The target is an anti-sigma factor antagonist from Nitrospirota.

Target sequence: MEQGTRHTLTVAVHENAGVTCVALQGSLSATTAEQGTQELKKIIDAGAKKVVVNLEGVDYISSGGIRVLMLAHKQLSNVHGEMKIAAARGMVKEALEASGFNLLNRVYGGSIQLCNTEEEAVAAFQG

Starting minibinder sequence: SDFEEFDYPEDREFFESLDVKGLPKKIKRRLKIIVSFVFFNKKLFKKDKKIQKAIDKLLKKIKKDPKNFKKIKKDYKKLLKWMEKRVKKNQ

Predicted structure:
């Protein structure tokens, strides 16, 4: 609950209108970064190209956690896919904003979009 | 739960050097986030001397007036925008 959630990451995957939605729960931290990298890599290796990472269940993200997302984005870009990030709240949203996502998109090549909800992110793929 | 702010010793050392006594807990936390990503970008762009100089200038401003979060946030946003344009030009 308290410190225990800082060391755990749970990943659940579902499909929504042709979009692979990856729901993360817990933390994207230095402790969970390797796990996060491998789980996202598996999803993309399996052929997902329209990916939403839903951060509603994430209560903590470090700069290492941002790197996990950017590496997955780079992998998607290499196969002409795209990542959108949805439902970040509170300090996680502030950390994403402070990371300079427009700058990071230029460095890693791509156009990660931040959306308020998973539904908005899925709809953005349909437009 | 407290935000885990620092992945690197140097950004922790920089933040601990700041005179932030009396700042509200929420503002200290937000400042920690900015400092963490300033150092993240410092490492990301270690070979770009102009970006290094601009980042070092921001770090000096933060250390000089660390309690002025509103100005720090504004200056950081300007730095990010400038870096975006510079990276675009160099591509």
């Amino acid at each position: 609950m308290e410190q225990g959630t800082r060391h755990t990451l749970t990943v659940a995957v579902h499909e929504n209108a042709g979009v692979t939605c990856v729901a993360l729960q817990g933390s994207l931290s230095a402790t969970t970064a390797e796990q996060g990298t491998q789980e996202l890599k598996k999803i993309i290796d399996a052929g997902a190209k329209k990916v939403v990472v839903n951060l509603e269940g994430v209560d903590y993200i470090s700069s290492g956690g941002i790197r996990v997302l950017m590496l997955a984005h780079k992998q998607l870009s290499n196969v002409h896919g795209e990542m959108k990030i949805a439902a970040a709240r509170g300090m996680v949203k502030e950390a994403l904003e402070a990371s300079g996502f427009n700058l990071l998109n230029r460095v890693y090549g791509g156009s990660i979009q931040l959306c308020n909800t998973e539904e908005e992110a899925v709809a953005a793929f349909q437009g | 739960s407290d935000f885990e702010e620092f992945d690197y010793p140097e950004d922790r050392e920089f933040f601990e050097s700041l005179d932030v006594k009396g700042l509200p807990k929420k503002i200290k936390r937000r400042l920690k986030i900015i400092v963490s990503f300033v150092f993240f970008n410092k490492k990301l762009f270690k070979k770009d001397k102009k970006i290094q100089k601009a980042i070092d200038k921001l770090l000096k401003k933060i250390k000089k007036d660390p309690k002025n979060f509103k100005k720090i946030k504004k200056d950081y946003k300007k730095l990010l925008k400038w870096m975006e344009k510079r990276v675009k030009k160099n591509q």

Every structure and outcome here is computed rather than measured, so effects on binding are plausible predictions at best.

What happens with the binder edit Lys88→Glu, given that this helix 4 lysine lies against the target's equally positive Arg106? The variant ranks about level with the starting design, which remains the incumbent, the best design so far. The glutamate forms a salt bridge with Arg106, so the contacts alone do not explain why nothing is gained.

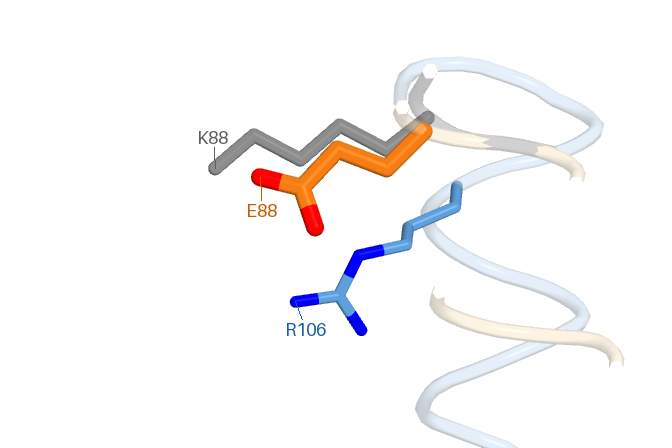
Lys88→Glu beside target Arg106, with the old side chain gray, the new one orange and the target residue blue. Throughout, dashed lines are the polar contacts of just the one model drawn; the text counts only contacts that most of the models share.

How does Phe3→Glu fare, replacing a loop ring that rests on the target's Tyr60 and Met91? The ranking hardly moves. Glu3 finds no lasting partner, which suggests that the ring's packing contributes little.

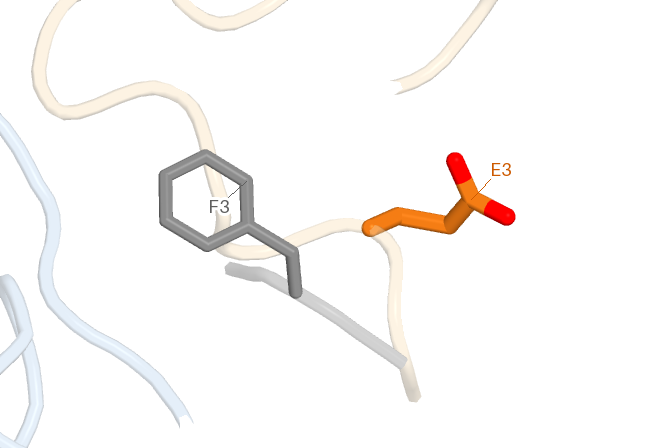
Phe3→Glu, with the old binder overlaid on the new pose and no target residue near enough to draw.

What about Glu4→Ser next door, where the glutamate only grazes the target's Arg6 and Tyr60? This variant also ranks about the same. Serine just brushes Tyr60, and the position seems too peripheral for the edit to matter.

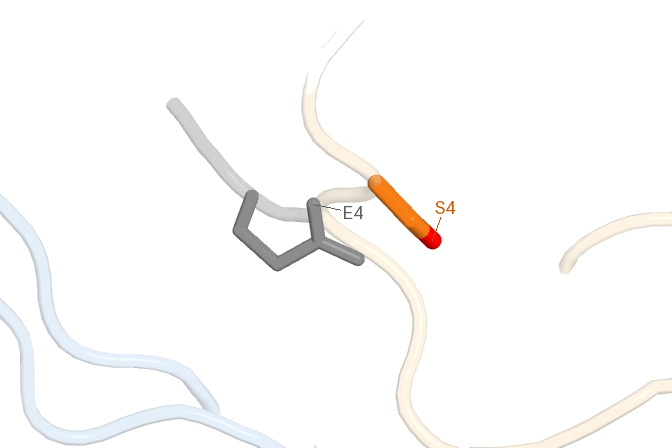
Glu4→Ser, with the old binder overlaid on the new pose and no target residue near enough to draw.

What if Phe37→Trp, Phe45→Tyr and Leu80→Glu come together? In the binder's helix 2, Phe37 nestles among the target's Ser63, Ile66, Ala95, Ala98 and Ser99, and Phe45 meets target Leu103 and Val107. Leu80, in helix 4, covers target Gly100.

The variant ranks far worse and cannot be placed reliably on the target. A bulkier ring in a snug site or a charge on a packed surface could be responsible, but the three edits cannot be separated.

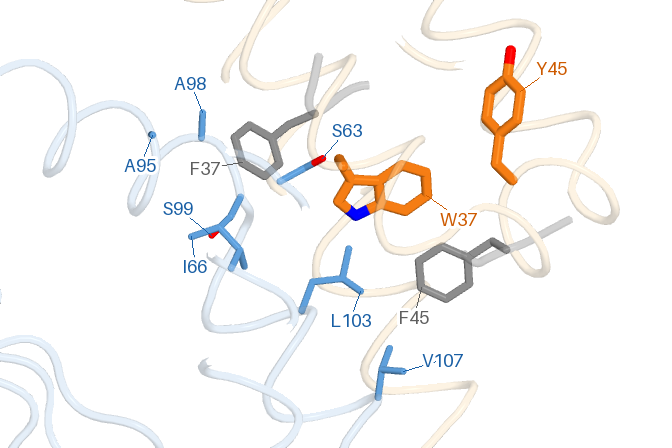
Phe37→Trp and Phe45→Tyr overlaid on the earlier pose, with target Ser63, Ile66, Ala95, Ala98, Ser99, Leu103 and Val107.

And Glu4→Val, Phe37→Lys and Met83→Tyr? The binder's Glu4 skims the target, Phe37 occupies the uncharged site just described, and Met83 leans on target Leu103. Again the ranking is far worse, and no trustworthy pose emerges. Burying a lysine would probably be costly, and both disrupted variants replace Phe37, though neither tests that position alone.

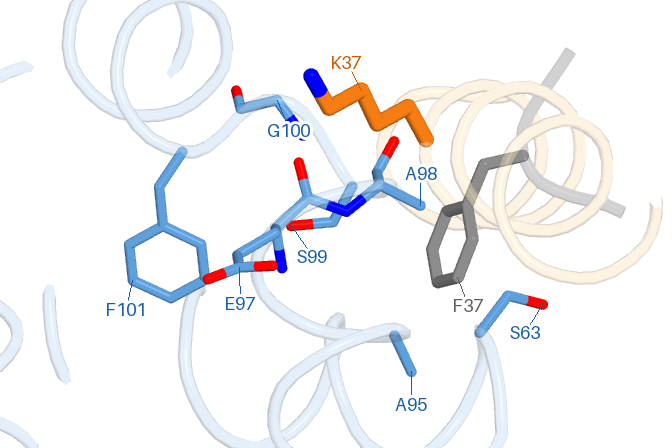
Phe37→Lys overlaid on the earlier pose, with target residues including Ser63, Ala95, Ala98 and Ser99.

Where do Phe3→Asp, Tyr8→Glu and Glu84→Asp lead? The binder's Phe3 rests on target Tyr60 and Met91, its loop residue Tyr8 hydrogen-bonds to target Arg67, and its Glu84, in helix 4, lies against target Asn102 and Leu103.

This variant ranks better and becomes the incumbent, carrying all three edits forward. Asp3 and Glu8 hold no steady contacts, but Asp84 forms a salt bridge with target Arg106, and the binder's Lys88 no longer brings its charge close to that arginine. Better charge pairing is a plausible cause, although no edit is isolated.

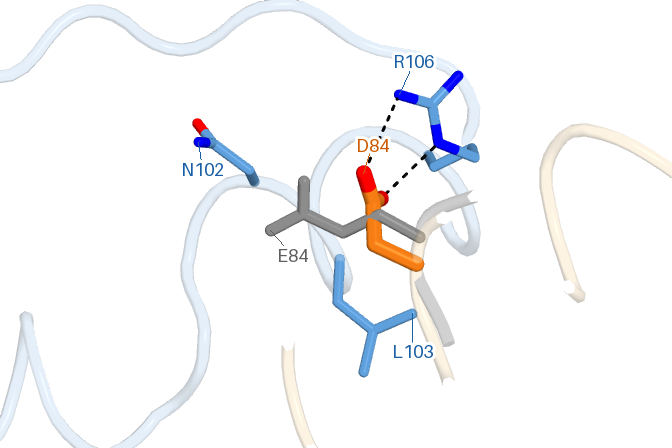
Glu84→Asp with target Asn102, Leu103 and Arg106.

What does Asp7→Ala do? This loop aspartate sits against the target's Ser63, hydrogen-bonding to Ser62 and Ser63 and to the backbone of Ser63 and Gly64. The result ranks worse than the incumbent. Alanine only grazes Ser63 and Gly64, and the lost hydrogen bonds apparently outweigh a new contact between binder Arg29 and target Tyr60 in this design.

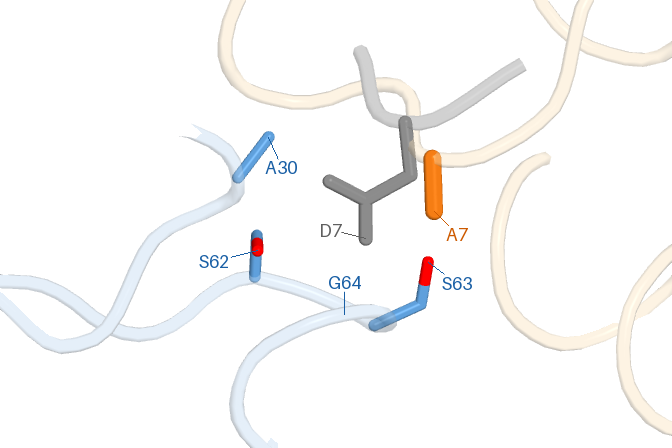
Asp7→Ala with target Ala30, Ser62, Ser63 and Gly64.

How about Asn41→Tyr in helix 2, where the asparagine scarcely reaches the target's Ser99 and Leu103? It ranks better, and Tyr41 joins the incumbent. The tyrosine hydrogen-bonds to the backbone of target Ser99 and Gly100 while packing against Leu103 and Leu104. A ring tipped with a hydroxyl seems well suited to a greasy patch bordered by available backbone, even though binder Phe37 gives up its contact with target Ala98.

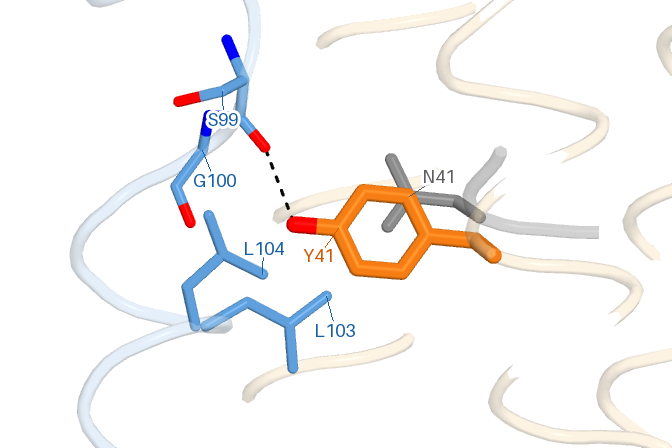
Asn41→Tyr with target Ser99, Gly100, Leu103 and Leu104.

What follows from Asp7→Leu, now that the aspartate hydrogen-bonds to the target's Ser62, Ser63 and Gly64 backbone? The ranking is essentially unchanged, and Asp7 stays. Leucine makes no lasting contact, and binder Glu5 comes off target Tyr60. The contacts do not explain why leucine is tolerated when alanine is not, though the newly added Tyr41 may make the binder less reliant on this loop.

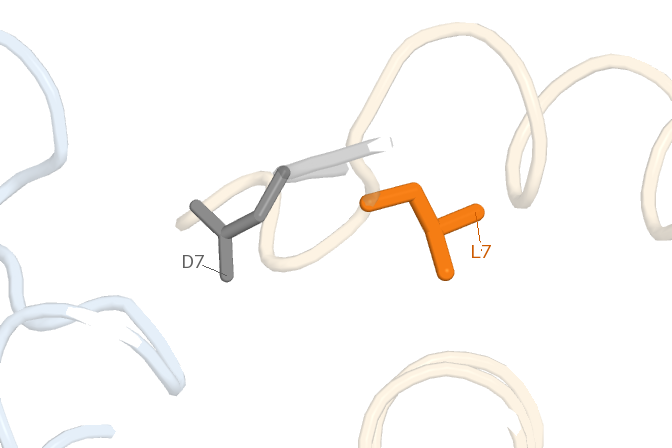
Asp7→Leu, with the old binder overlaid on the new pose and no target residue near enough to draw.

How does the binder respond to Leu80→Ile, Val87→Lys and Gln91→Asp? Leu80 covers target Gly100, Val87 in the same helix meets target Leu103 and Arg106, and the terminal Gln91 lies against that arginine and hydrogen-bonds to its backbone.

The combination ranks far worse. Ile80 and Lys87 make only glancing contacts, and Asp91 has no steady partner. The binder's C-terminal stretch probably loses its grip, perhaps partly through repulsion between Lys87 and target Arg106, but each edit's share is unknown.

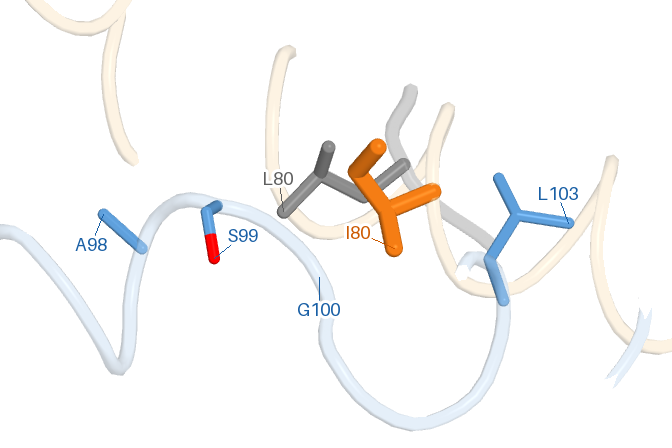
Leu80→Ile with target Ala98, Ser99, Gly100 and Leu103.

What comes of Tyr76→Ile in helix 4, where the tyrosine touches the target's Ala98 and hydrogen-bonds to its backbone? The variant ranks worse. Ile76 makes no stable contact, and binder Leu80 slips off target Gly100, although binder Ile33 picks up target Tyr60. Isoleucine likely lacks both the reach and the hydroxyl that this spot rewards.

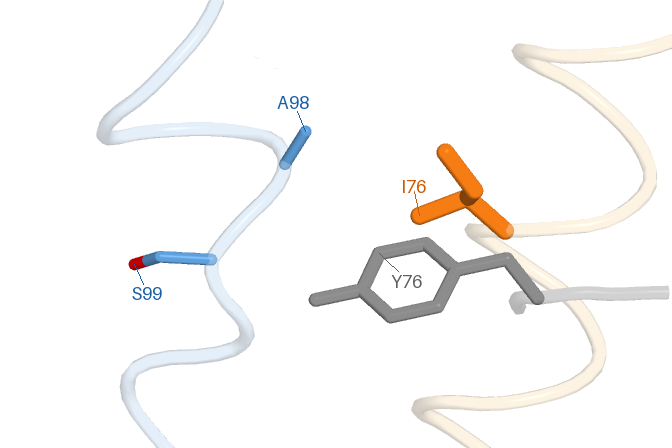
Tyr76→Ile with target Ala98 and Ser99.

And Phe45→Leu, which replaces the ring lying on the target's Leu103 and Val107? This one ranks better and becomes the incumbent. Leu45 merely brushes Val107, but its binder neighbor Leu44 gains contact with target Tyr108. The smaller side chain may let this part of helix 2 settle more comfortably, a reason to look beyond the edited residue when judging a variant.

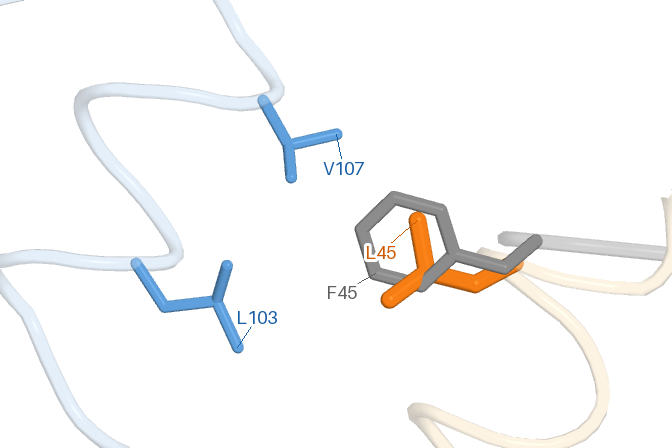
Phe45→Leu with target Leu103 and Val107.

What is the effect of Asp84→Trp? The aspartate packs against the target's Leu103 and Arg106, holding the latter through a salt bridge and a hydrogen bond from its own backbone. With tryptophan, the design ranks worse. The ring adds contact with target Asn102 and the backbone bond survives, but the salt bridge disappears and binder Gln91 lets go of Arg106. Extra packing apparently cannot repay those losses.

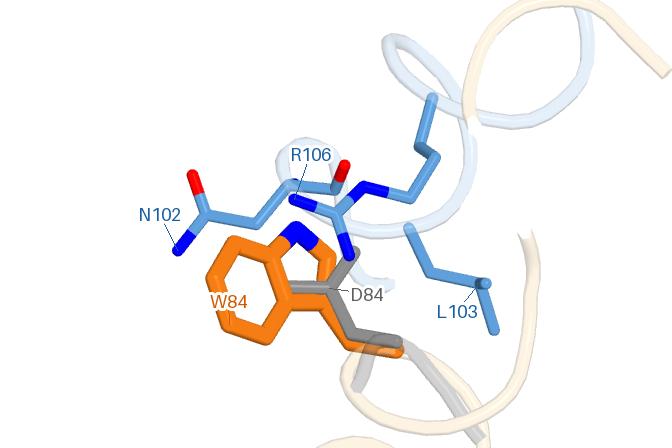
Asp84→Trp with target Asn102, Leu103 and Arg106.

How does Tyr41→Val compare, given the tyrosine's bonds to the target backbone at Ser99 and Gly100 and its packing against Leu103 and Leu104? It ranks far worse. Valine keeps only Leu103, and the binder shifts: its Phe37 leaves target Ser63 and Ile66 for Met70, Gly100 and Leu104, while its Arg30 loses a salt bridge to target Glu94. The tyrosine thus appears to hold all of helix 2 in register.

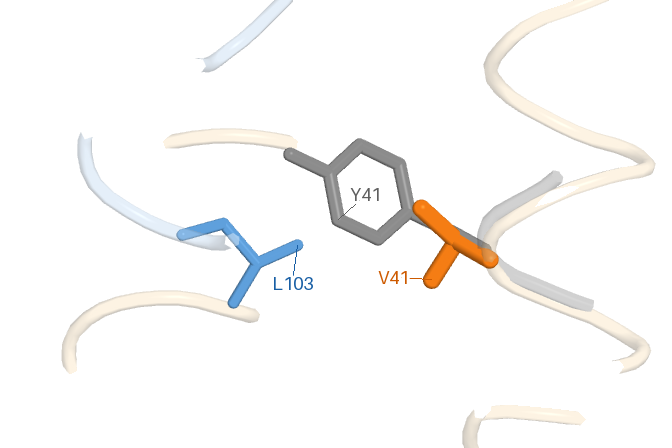
Tyr41→Val with target Leu103, the old binder overlaid on the new pose.

What about Lys88→Trp, where the lysine still rests against the target's Arg106? The variant ranks worse than the incumbent. Tryptophan also lies on Arg106, but binder Gln91 loses both its packing and its hydrogen bond there. Since glutamate is tolerated at position 88 in the starting design, the ring's bulk is a likelier cause than the missing positive charge.

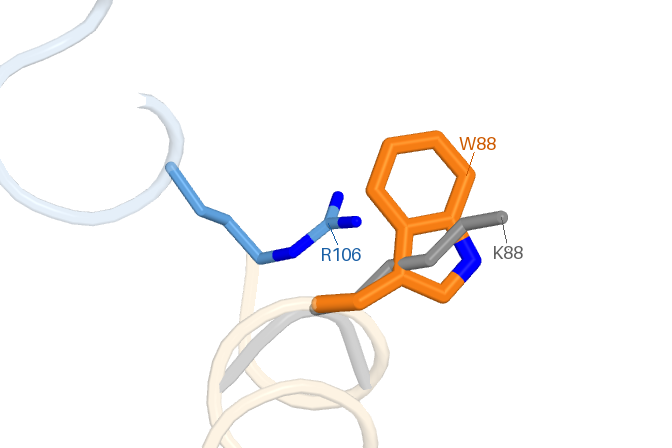
Lys88→Trp with target Arg106.

What do Arg30→Ala, Leu45→Met and Asp84→Pro do together? Arg30, in helix 2, pairs with target Glu94, Leu45 grazes target Val107, and Asp84 touches target Leu103 while gripping Arg106.

The trio ranks far worse. Met45 still grazes Val107, and Pro84 keeps the packing and backbone bond, but both salt bridges vanish, along with binder Gln91's hold on Arg106. Those losses, and perhaps proline's strain on a helix, could account for the drop, though no single edit can be blamed.

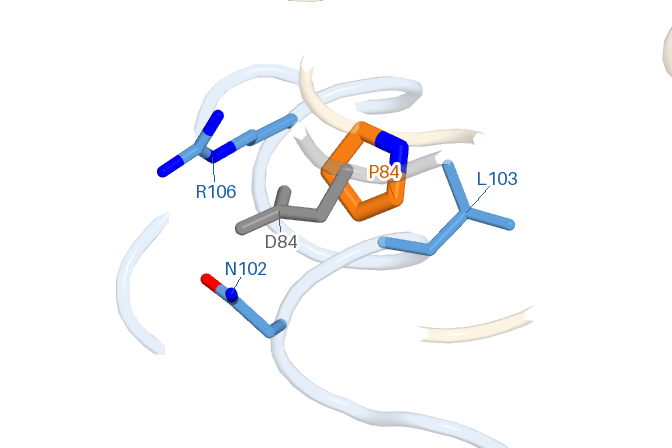
Asp84→Pro with target Asn102, Leu103 and Arg106.

How does Glu5→Asp fare, at a loop position with no steady partner on the target? The two designs rank about equally, so the incumbent stands. Aspartate finds no partner either, and shortening a free side chain while keeping its charge presumably changes little.

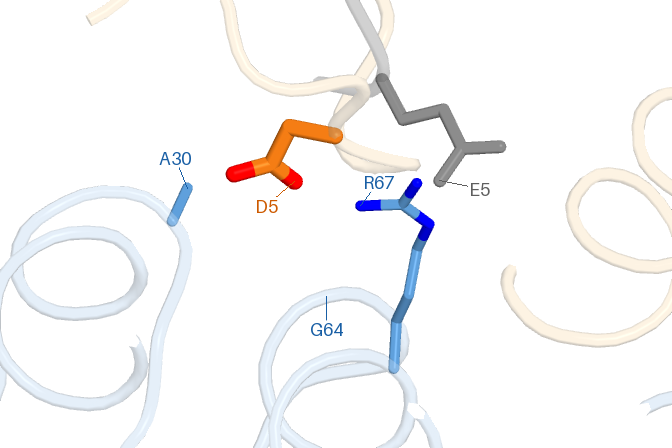
Glu5→Asp with target Ala30, Gly64 and Arg67.

What happens with Leu44→Asp in helix 2, where the leucine packs against the target's Val107 and Tyr108? The variant ranks worse. Asp44 gains a salt bridge to target Arg67 and a hydrogen bond to Tyr108, and binder Glu5 now reaches target Ala30 and Thr31. These largely polar contacts probably fail to replace the hydrophobic packing, since charged groups must shed water to form them.

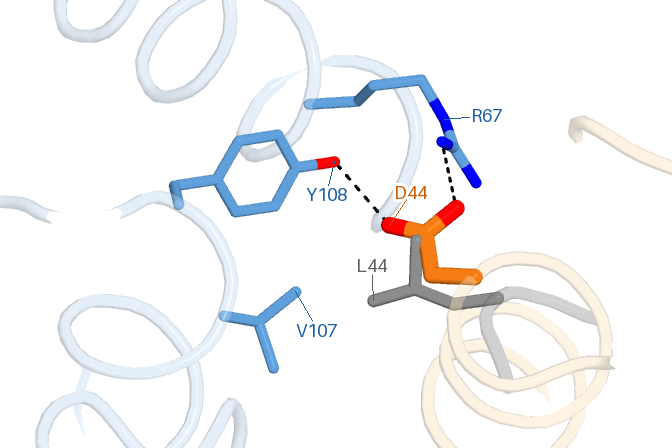
Leu44→Asp with target Arg67, Val107 and Tyr108.

The best design overall carries Phe3→Asp, Tyr8→Glu, Asn41→Tyr, Phe45→Leu and Glu84→Asp. It ranks far better than the start, and its interface is predicted with confidence.

Final sequence: SDDEEFDEPEDREFFESLDVKGLPKKIKRRLKIIVSFVFFYKKLLKKDKKIQKAIDKLLKKIKKDPKNFKKIKKDYKKLLKWMDKRVKKNQ

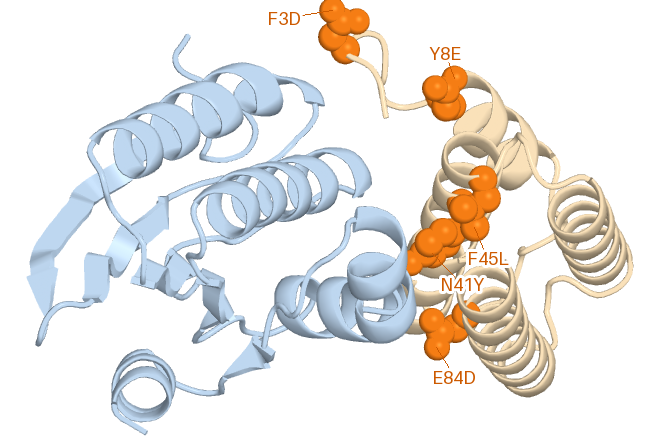
The final complex, with the target pale blue, the binder pale orange and side chains that differ from the start as orange spheres.

The predictions favor a binder that lays helices 2 and 4 across the target's mostly uncharged surface from Ala95 to Tyr108, with helix 2 also reaching Ser63 and Ile66. The clearest preferences are for tyrosines at binder positions 41 and 76, both long enough to hydrogen-bond to the target's backbone. Around them, the predictions favor a hydrophobic Leu44 and leucine over phenylalanine at 45. The binder's Phe37, Leu80, Met83 and Val87 look worth keeping, though they are edited only in combinations, and its Ile33 and Phe40 supply packing that goes untested.

At the edges, the favored design pairs binder Asp84 with target Arg106, supported by binder Gln91, and binder Arg30 with target Glu94. The binder's N-terminal loop is largely forgiving, with mixed evidence at Asp7. The predictions discourage putting charges in place of the helices' hydrophobic contacts, swapping either anchoring tyrosine for a short aliphatic residue, and crowding target Arg106 with tryptophan.